The target is an MmcQ-like protein from Bacteroidota.

Target sequence: MNIETFRGFCLTLPHTTEDMPFGEDFLVFRIANRIFALINLNRVPMSVSLKCEPERAIELREQYPDKIVAGYHLNKKHWNTVFLESLPEALIKEMVQHSYEQVLAKVPKKEREALGV

Starting binder sequence: SNLTVTETESIVKRKFLRLKREMKKAGLSEEQIYETLAKIADSLSKAGIIGKDDAIFAVMATMLSKN

In silico complex, binder last:
């Protein structure tokens, strides 16, 4: 999956915004102003940070060693680093949707209701 | 009410980058630099200046930056 396809998919998720708070090397996608995906644009191969339920995060890393790894100095229980070019597109889309949902679940109910999510 | 989330995070990342450079000049290891920035990020998060996950991402972006 290339960056344009990945970006396009993220932006189909309701109320998703994108910006670059950390300079030109990192593109982030947010729901309710919370990051659910971060692309390292300078990494070769290109990688994304995605939030994941802890048990599933471990299972994914075991299934796809070297393609899905623990997040670099991130909360290793909840964040994986995913290399886009060596995984099935359908799996990447599932992981993005899952990350969006995991982040949204931590948004206070009042805020979620204001957005209609 | 003067700063967006994005502007706040950009300021935090720039300050972290300056601190990283100073700590490297002082001879601190990459692990010592990470631990110091992580402690500051945690304090900023507890003070409500930056969100918890965003603070962690600011540290990560700082450590991965080429300077």
């Amino acid at each position: 999956m290339n960056i344009e396809t990945f970006r396009g998919f993220c932006l189909t998720l309701p109320h998703t915004t994108e910006d670059m708070p950390f300079g030109e090397d990192f593109l982030v996608f947010r729901i309710a102003n919370r990051i659910f995906a971060l692309i390292n644009l300078n990494r070769v191969p290109m990688s994304v940070s995605l939030k994941c339920e802890p048990e599933r995060a471990i299972e994914l890393r075991e299934q796809y060693p070297d393609k899905i790894v623990a997040g670099y100095h991130l909360n290793k229980k909840h964040w994986n680093t995913v290399f886009l070019e060596s995984l099935p597109e359908a799996l990447i889309k599932e992981m993005v949707q899952h990350s969006y949902e995991q982040v949204l679940a931590k948004v206070p109910k009042k805020e979620r209701e204001a957005l209609g999510v | 009410s003067n700063l967006t989330v994005t502007e706040t995070e950009s300021i935090v990342k720039r300050k972290f980058l300056r601190l990283k450079r100073e700590m490297k000049k002082a001879g601190l290891s990459e692990e010592q630099i990470y631990e110091t920035l992580a402690k500051i990020a945690d304090s900023l998060s507890k003070a409500g200046i930056i969100g918890k996950d965003d603070a962690i991402f600011a540290v990560m972006a700082t450590m991965l930056s080429k300077n």

All structures and mutation effects described here are computed predictions, not measurements.

The first candidate is Y34W, in helix 2 of the binder, where the tyrosine rests against target H73. Set side by side, the variant and the starting design are predicted to bind about the same. The tryptophan also lies against H73, while elsewhere binder T6 loses its packing against target D19. The larger ring finds no additional partner, which may be why it brings no gain. The starting design remains the best design so far.

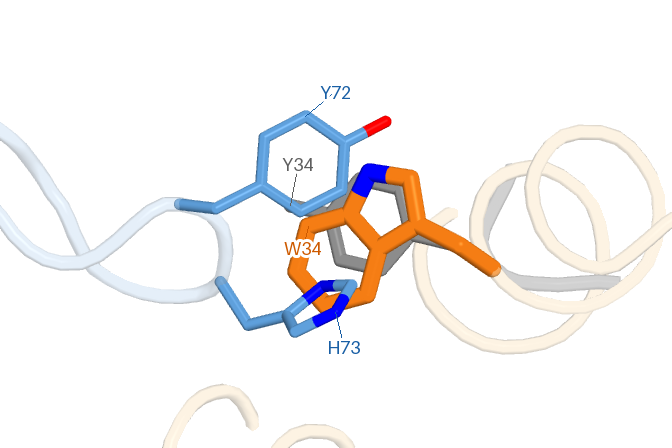
Y34W beside target Y72 and H73, with the old side chain in gray, the new one in orange and the target residues in blue. The close-ups each come from a single predicted structure, whose polar contacts are dashed; the discussion ignores those that don't recur across predictions.

A61Y changes a helix 3 alanine that sits against the rings of target F22 and F26. Under this mutation, predicted affinity moves sharply downward. The binder can no longer be placed on the target with confidence, so there are no reliable new contacts to describe. A likely explanation is that a space suited to a methyl group cannot hold a tyrosine ring without pushing the helix away. The binder keeps A61.

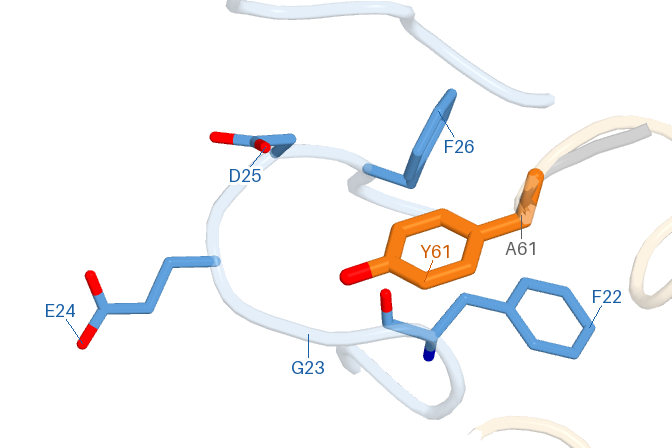
A61Y laid onto the earlier design's pose, with target F22, G23, E24, D25 and F26.

One turn earlier in the same helix, A58T replaces another alanine that touches target F22. With the best design so far as the baseline, the mutation lowers predicted affinity for the target, and the bound arrangement becomes uncertain. Threonine branches close to the backbone, carries a hydroxyl and suits a helix less well than alanine, so it may crowd the target's ring or unsettle helix 3. The mutation is dropped.

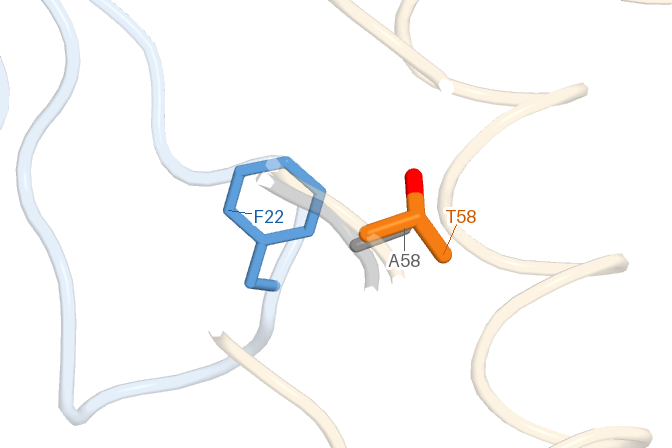
A58T next to target F22.

The candidate F57P alters the helix 3 residue with the broadest reach, a phenylalanine that contacts target F22, I35, L38, S49, L74 and W79. If this mutation were made, binding would be expected to suffer severely. No dependable model of the complex emerges. Proline probably does harm in two ways: it takes a large ring out of a mostly hydrophobic pocket, and it lacks the backbone NH that hydrogen bonds within a helix. This candidate cannot separate those effects. The binder retains F57.

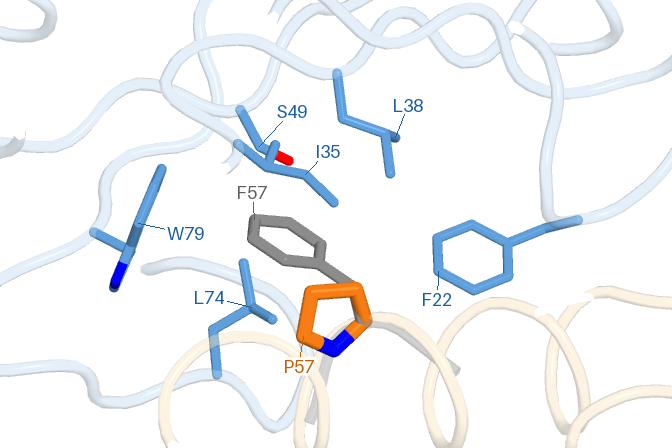
F57P laid onto the earlier design's pose, among target F22, I35, L38, S49, L74 and W79.

A61L puts an aliphatic side chain in place of the binder alanine that meets target F22 and F26. If the binder undergoes this mutation, its complex with the target is predicted to form less readily. The loss is smaller than with tyrosine, though the binder's position is again unresolved. Leucine is normally a good partner for aromatic rings, so the trouble seems to be its bulk. Alanine stays.

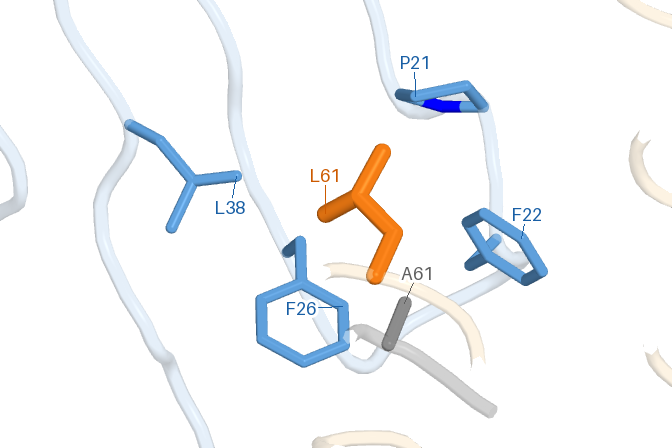
A61L with target P21, F22, F26 and L38.

In helix 1, K13F replaces a lysine that lies against target F22 and hydrogen bonds to its backbone. The variant is predicted to be a much stronger binder than the best design so far. The phenylalanine keeps the packing against F22 and gives up the hydrogen bond, and binder E9 loses its contact with target P21. An aromatic ring plausibly covers this hydrophobic part of the target loop better than a flexible, charged side chain that is costly to take out of water. K13F is carried forward.

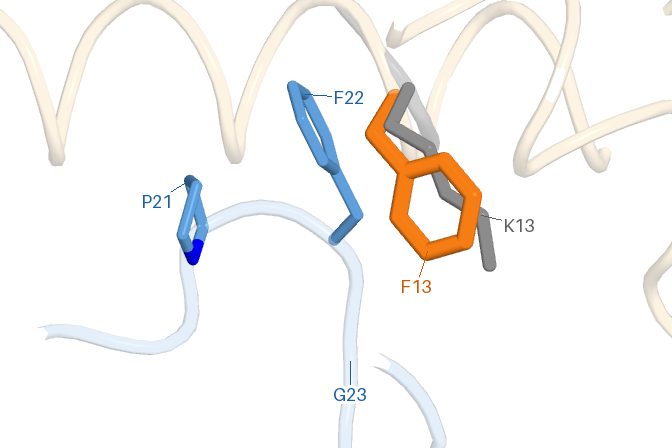
K13F beside target P21, F22 and G23.

The next candidate adds M63E, at a helix 3 methionine that only grazes target Y72. Compared with the best design so far, the variant is predicted to bind far more weakly. It has no trustworthy bound position, and the faint original contact does not explain so large a loss. Glutamate may bring an unpaired charge too near the hydrophobic interface, or methionine may help support the binder's own fold. The binder keeps M63.

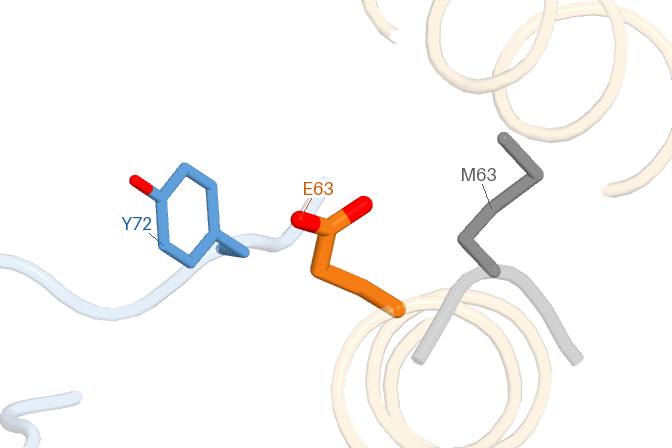
M63E near target Y72.

F13D+A38I changes both the helix 1 phenylalanine that leans on target F22 and a helix 2 alanine with no consistent target contact. Under this pair, computed affinity falls steeply, and the two chains no longer settle into a reliable complex. Replacing a ring with a short, charged side chain next to target F22 is a plausible cause. However, isoleucine could also disturb the packing between the binder's helices, and neither mutation is tested alone. Both are discarded.

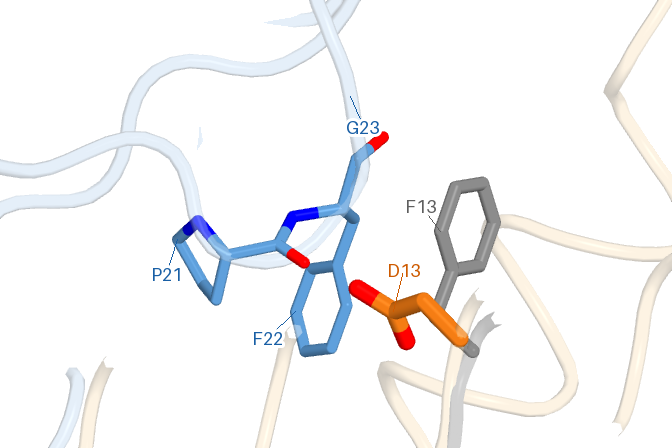
F13D laid onto the earlier design's pose, with target P21, F22 and G23.

I56T swaps a helix 3 isoleucine that contacts target L74 for a smaller, more polar residue. Relative to the best design so far, the mutation keeps predicted affinity roughly at baseline. Threonine still reaches L74, probably because it shares isoleucine's branched shape and retains a methyl group. The extra hydrophobic surface of isoleucine seems to contribute little here. The mutation is not adopted.

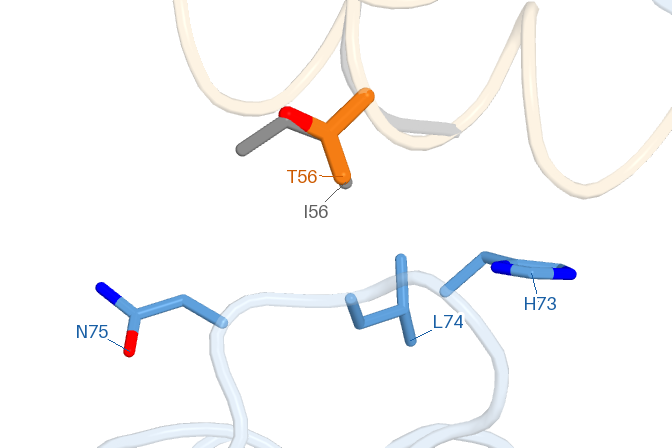
I56T with target H73, L74 and N75.

A61M places a flexible, unbranched side chain at the binder alanine facing target F22 and F26. If it were made, binding would be expected to be badly compromised. The complex can still be modelled, with methionine touching both rings and extending to target L38. Its neighbours lose contacts, however: binder F57 with target S49, binder A58 with target F22, and binder M60 with target L38. This suggests that the longer side chain props helix 3 away from the surface, which would also fit the tyrosine and leucine results. The binder again keeps A61.

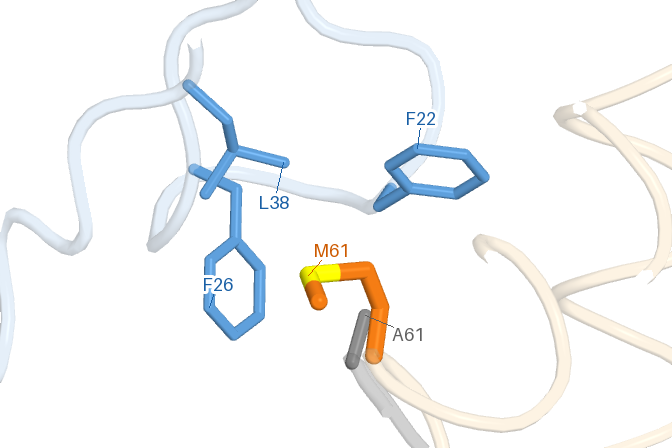
A61M among target F22, F26 and L38.

T6S+S10K alters two polar residues in helix 1. Binder T6 hydrogen bonds to target D19 and lies against both D19 and P21, while binder S10 hydrogen bonds to the backbone of target P21. With these mutations, the complex is predicted to form about as readily as before. Serine preserves the bond to D19 but loses the threonine's packing, and lysine exchanges the backbone bond for packing against P21. Binder E9 regains contact with target P21 but also comes close to the like charge of target D19. The gains and losses may cancel, or each may matter little. Neither mutation is kept.

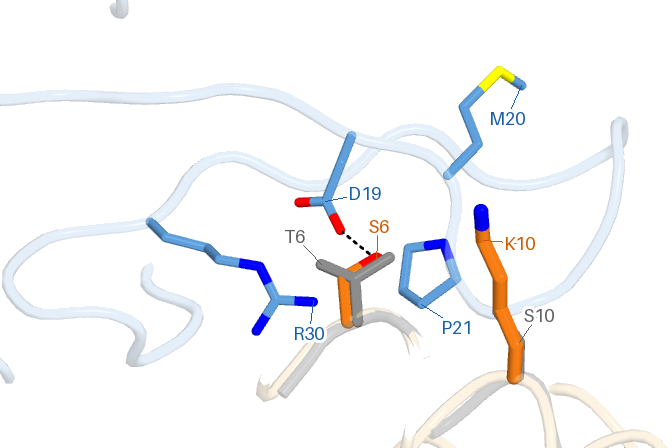
T6S+S10K with target D19, M20, P21 and R30.

E9Q removes the charge from a helix 1 glutamate that touches target F22 and forms a salt bridge with target R30. This variant is a weaker predicted binder than the best design so far. Glutamine stays against F22 and makes a hydrogen bond to R30, while binder F57 loses contact with target S49. One reading is that a long polar side chain still occupies the site but no longer offers the charge attraction that helped offset its cost. The mutation is set aside.

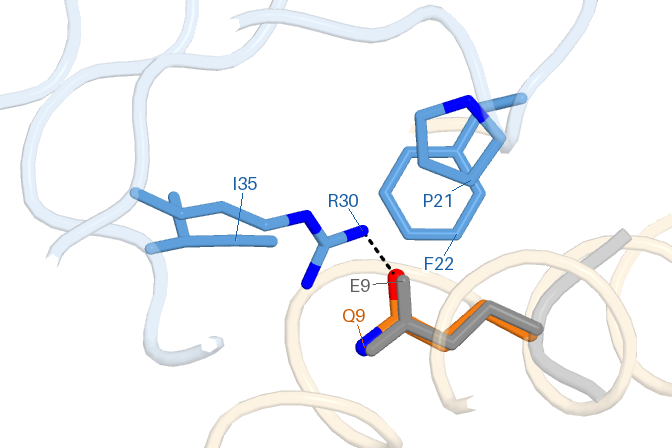
E9Q with target P21, F22, R30 and I35.

The candidate T6A+I56Y changes the helix 1 threonine that hydrogen bonds to target D19 and touches D19 and P21, along with the helix 3 isoleucine beside target L74. Against the best design so far, the variant is predicted to bind more tightly. The alanine only brushes target D19, P21 and R30. The tyrosine keeps the L74 contact, spreads onto target Y72 and N75, and hydrogen bonds to the backbone of Y72. Wider coverage of that loop could account for the gain, although neither mutation is isolated, so the credit belongs to the pair. Both are carried forward alongside K13F.

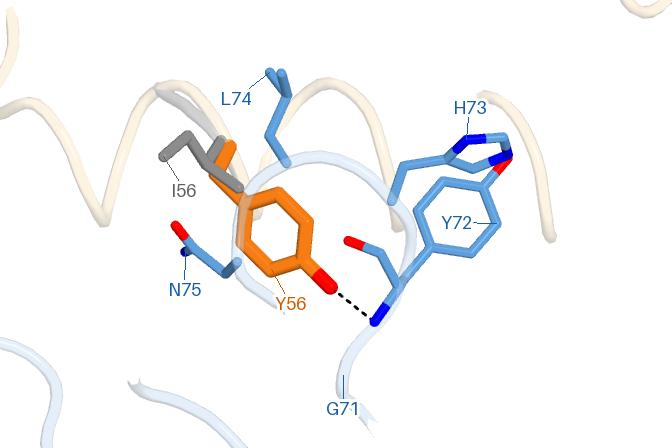
I56Y beside target G71, Y72, H73, L74 and N75.

Y34T+Y56F replaces two binder tyrosines. Y34 now contacts target Y72 and H73, and Y56 lies against target Y72, L74 and N75 while bonding to the Y72 backbone. Under these mutations, predicted affinity hardly moves. Threonine touches only H73, and phenylalanine retains L74 and N75, so both positions let go of target Y72. Meanwhile binder M60 gains a contact with target F26. The backbone hydrogen bond and the ring at binder position 34 appear dispensable, unless the new packing makes up for them. The best design so far keeps both tyrosines.

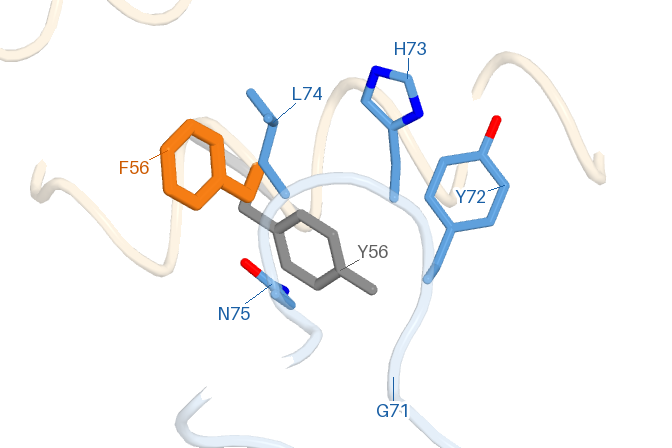
Y56F beside target G71, Y72, H73, L74 and N75.

F13L exchanges the helix 1 ring that rests on target F22 for an aliphatic side chain. Taking the best design so far as the baseline, the mutation reduces computed affinity. Leucine still meets F22, and contacts are added between binder E9 and target P21 and between binder M60 and target F26, so the contacts alone do not explain the drop. Phenylalanine's broad, flat face probably fits the target ring better than leucine does. The binder retains F13.

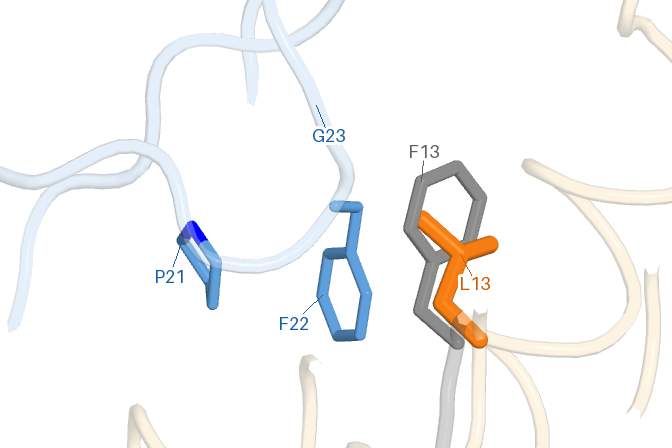
F13L with target P21, F22 and G23.

E9A shortens the binder glutamate that contacts target F22 and pairs with the charge of target R30. If the binder undergoes this mutation, the complex is expected to form more readily. Alanine nestles against target P21 and F22, and binder D54, in helix 3, takes over the salt bridge with R30. Binder A6 now rests on target D19, and binder S10 trades its backbone hydrogen bond to target P21 for packing against that residue. A small side chain seems to let helix 1 fit more snugly while freeing R30 for another acidic partner. That would fit the loss with glutamine, which engages R30 without balancing its charge, although E9Q is tested in an earlier background. E9A is kept.

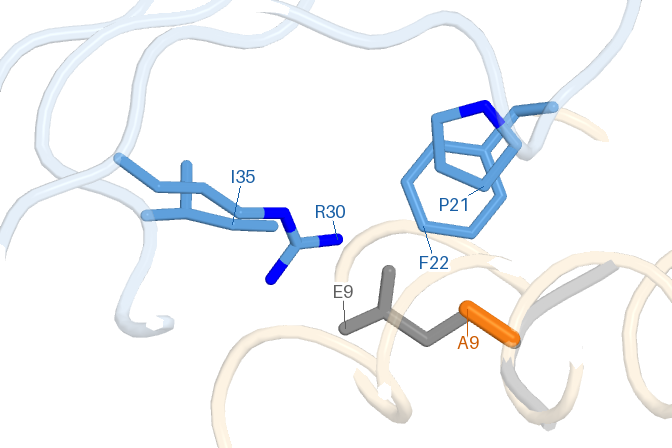
E9A with target P21, F22, R30 and I35.

The best design overall is T6A+E9A+K13F+I56Y, which is predicted to bind much more strongly than the starting design.

Final binder sequence: SNLTVAETASIVFRKFLRLKREMKKAGLSEEQIYETLAKIADSLSKAGIIGKDDAYFAVMATMLSKN

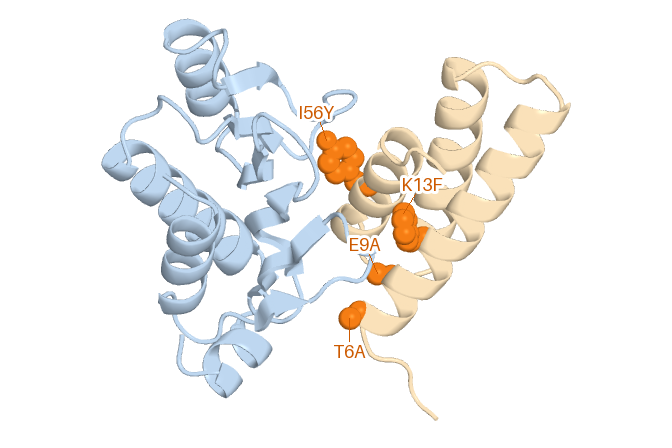
The whole final complex, with the target in pale blue, the binder in pale orange and the side chains that differ from the start as orange spheres.

For this target, the predictions favor a close-fitting hydrophobic face on helix 3, with helix 1 helping to surround target F22. Large rings are preferred at binder position 57, in the pocket lined by target F22, I35, L38 and W79, and at position 13, where phenylalanine outperforms both lysine and leucine. Alanine is preferred at binder positions 9, 58 and 61, where room around target F22 appears limited. Binder M60 and L64 extend the hydrophobic face over target F26, though neither is varied here, and binder M63 lies against target Y72. Tyrosine at position 56, along the target's Y72 to N75 stretch, is favored together with alanine at position 6, while positions 34 and 56 both tolerate some variety.

Charges appear best placed where they have a partner, as binder D53 does in target K51 and binder D54 in target R30, whereas several individual hydrogen bonds can go without a net predicted loss. The binder changes to avoid are proline at 57, threonine at 58, larger side chains at 61, glutamine at 9, glutamate at 63 and, probably, any charged residue at 13.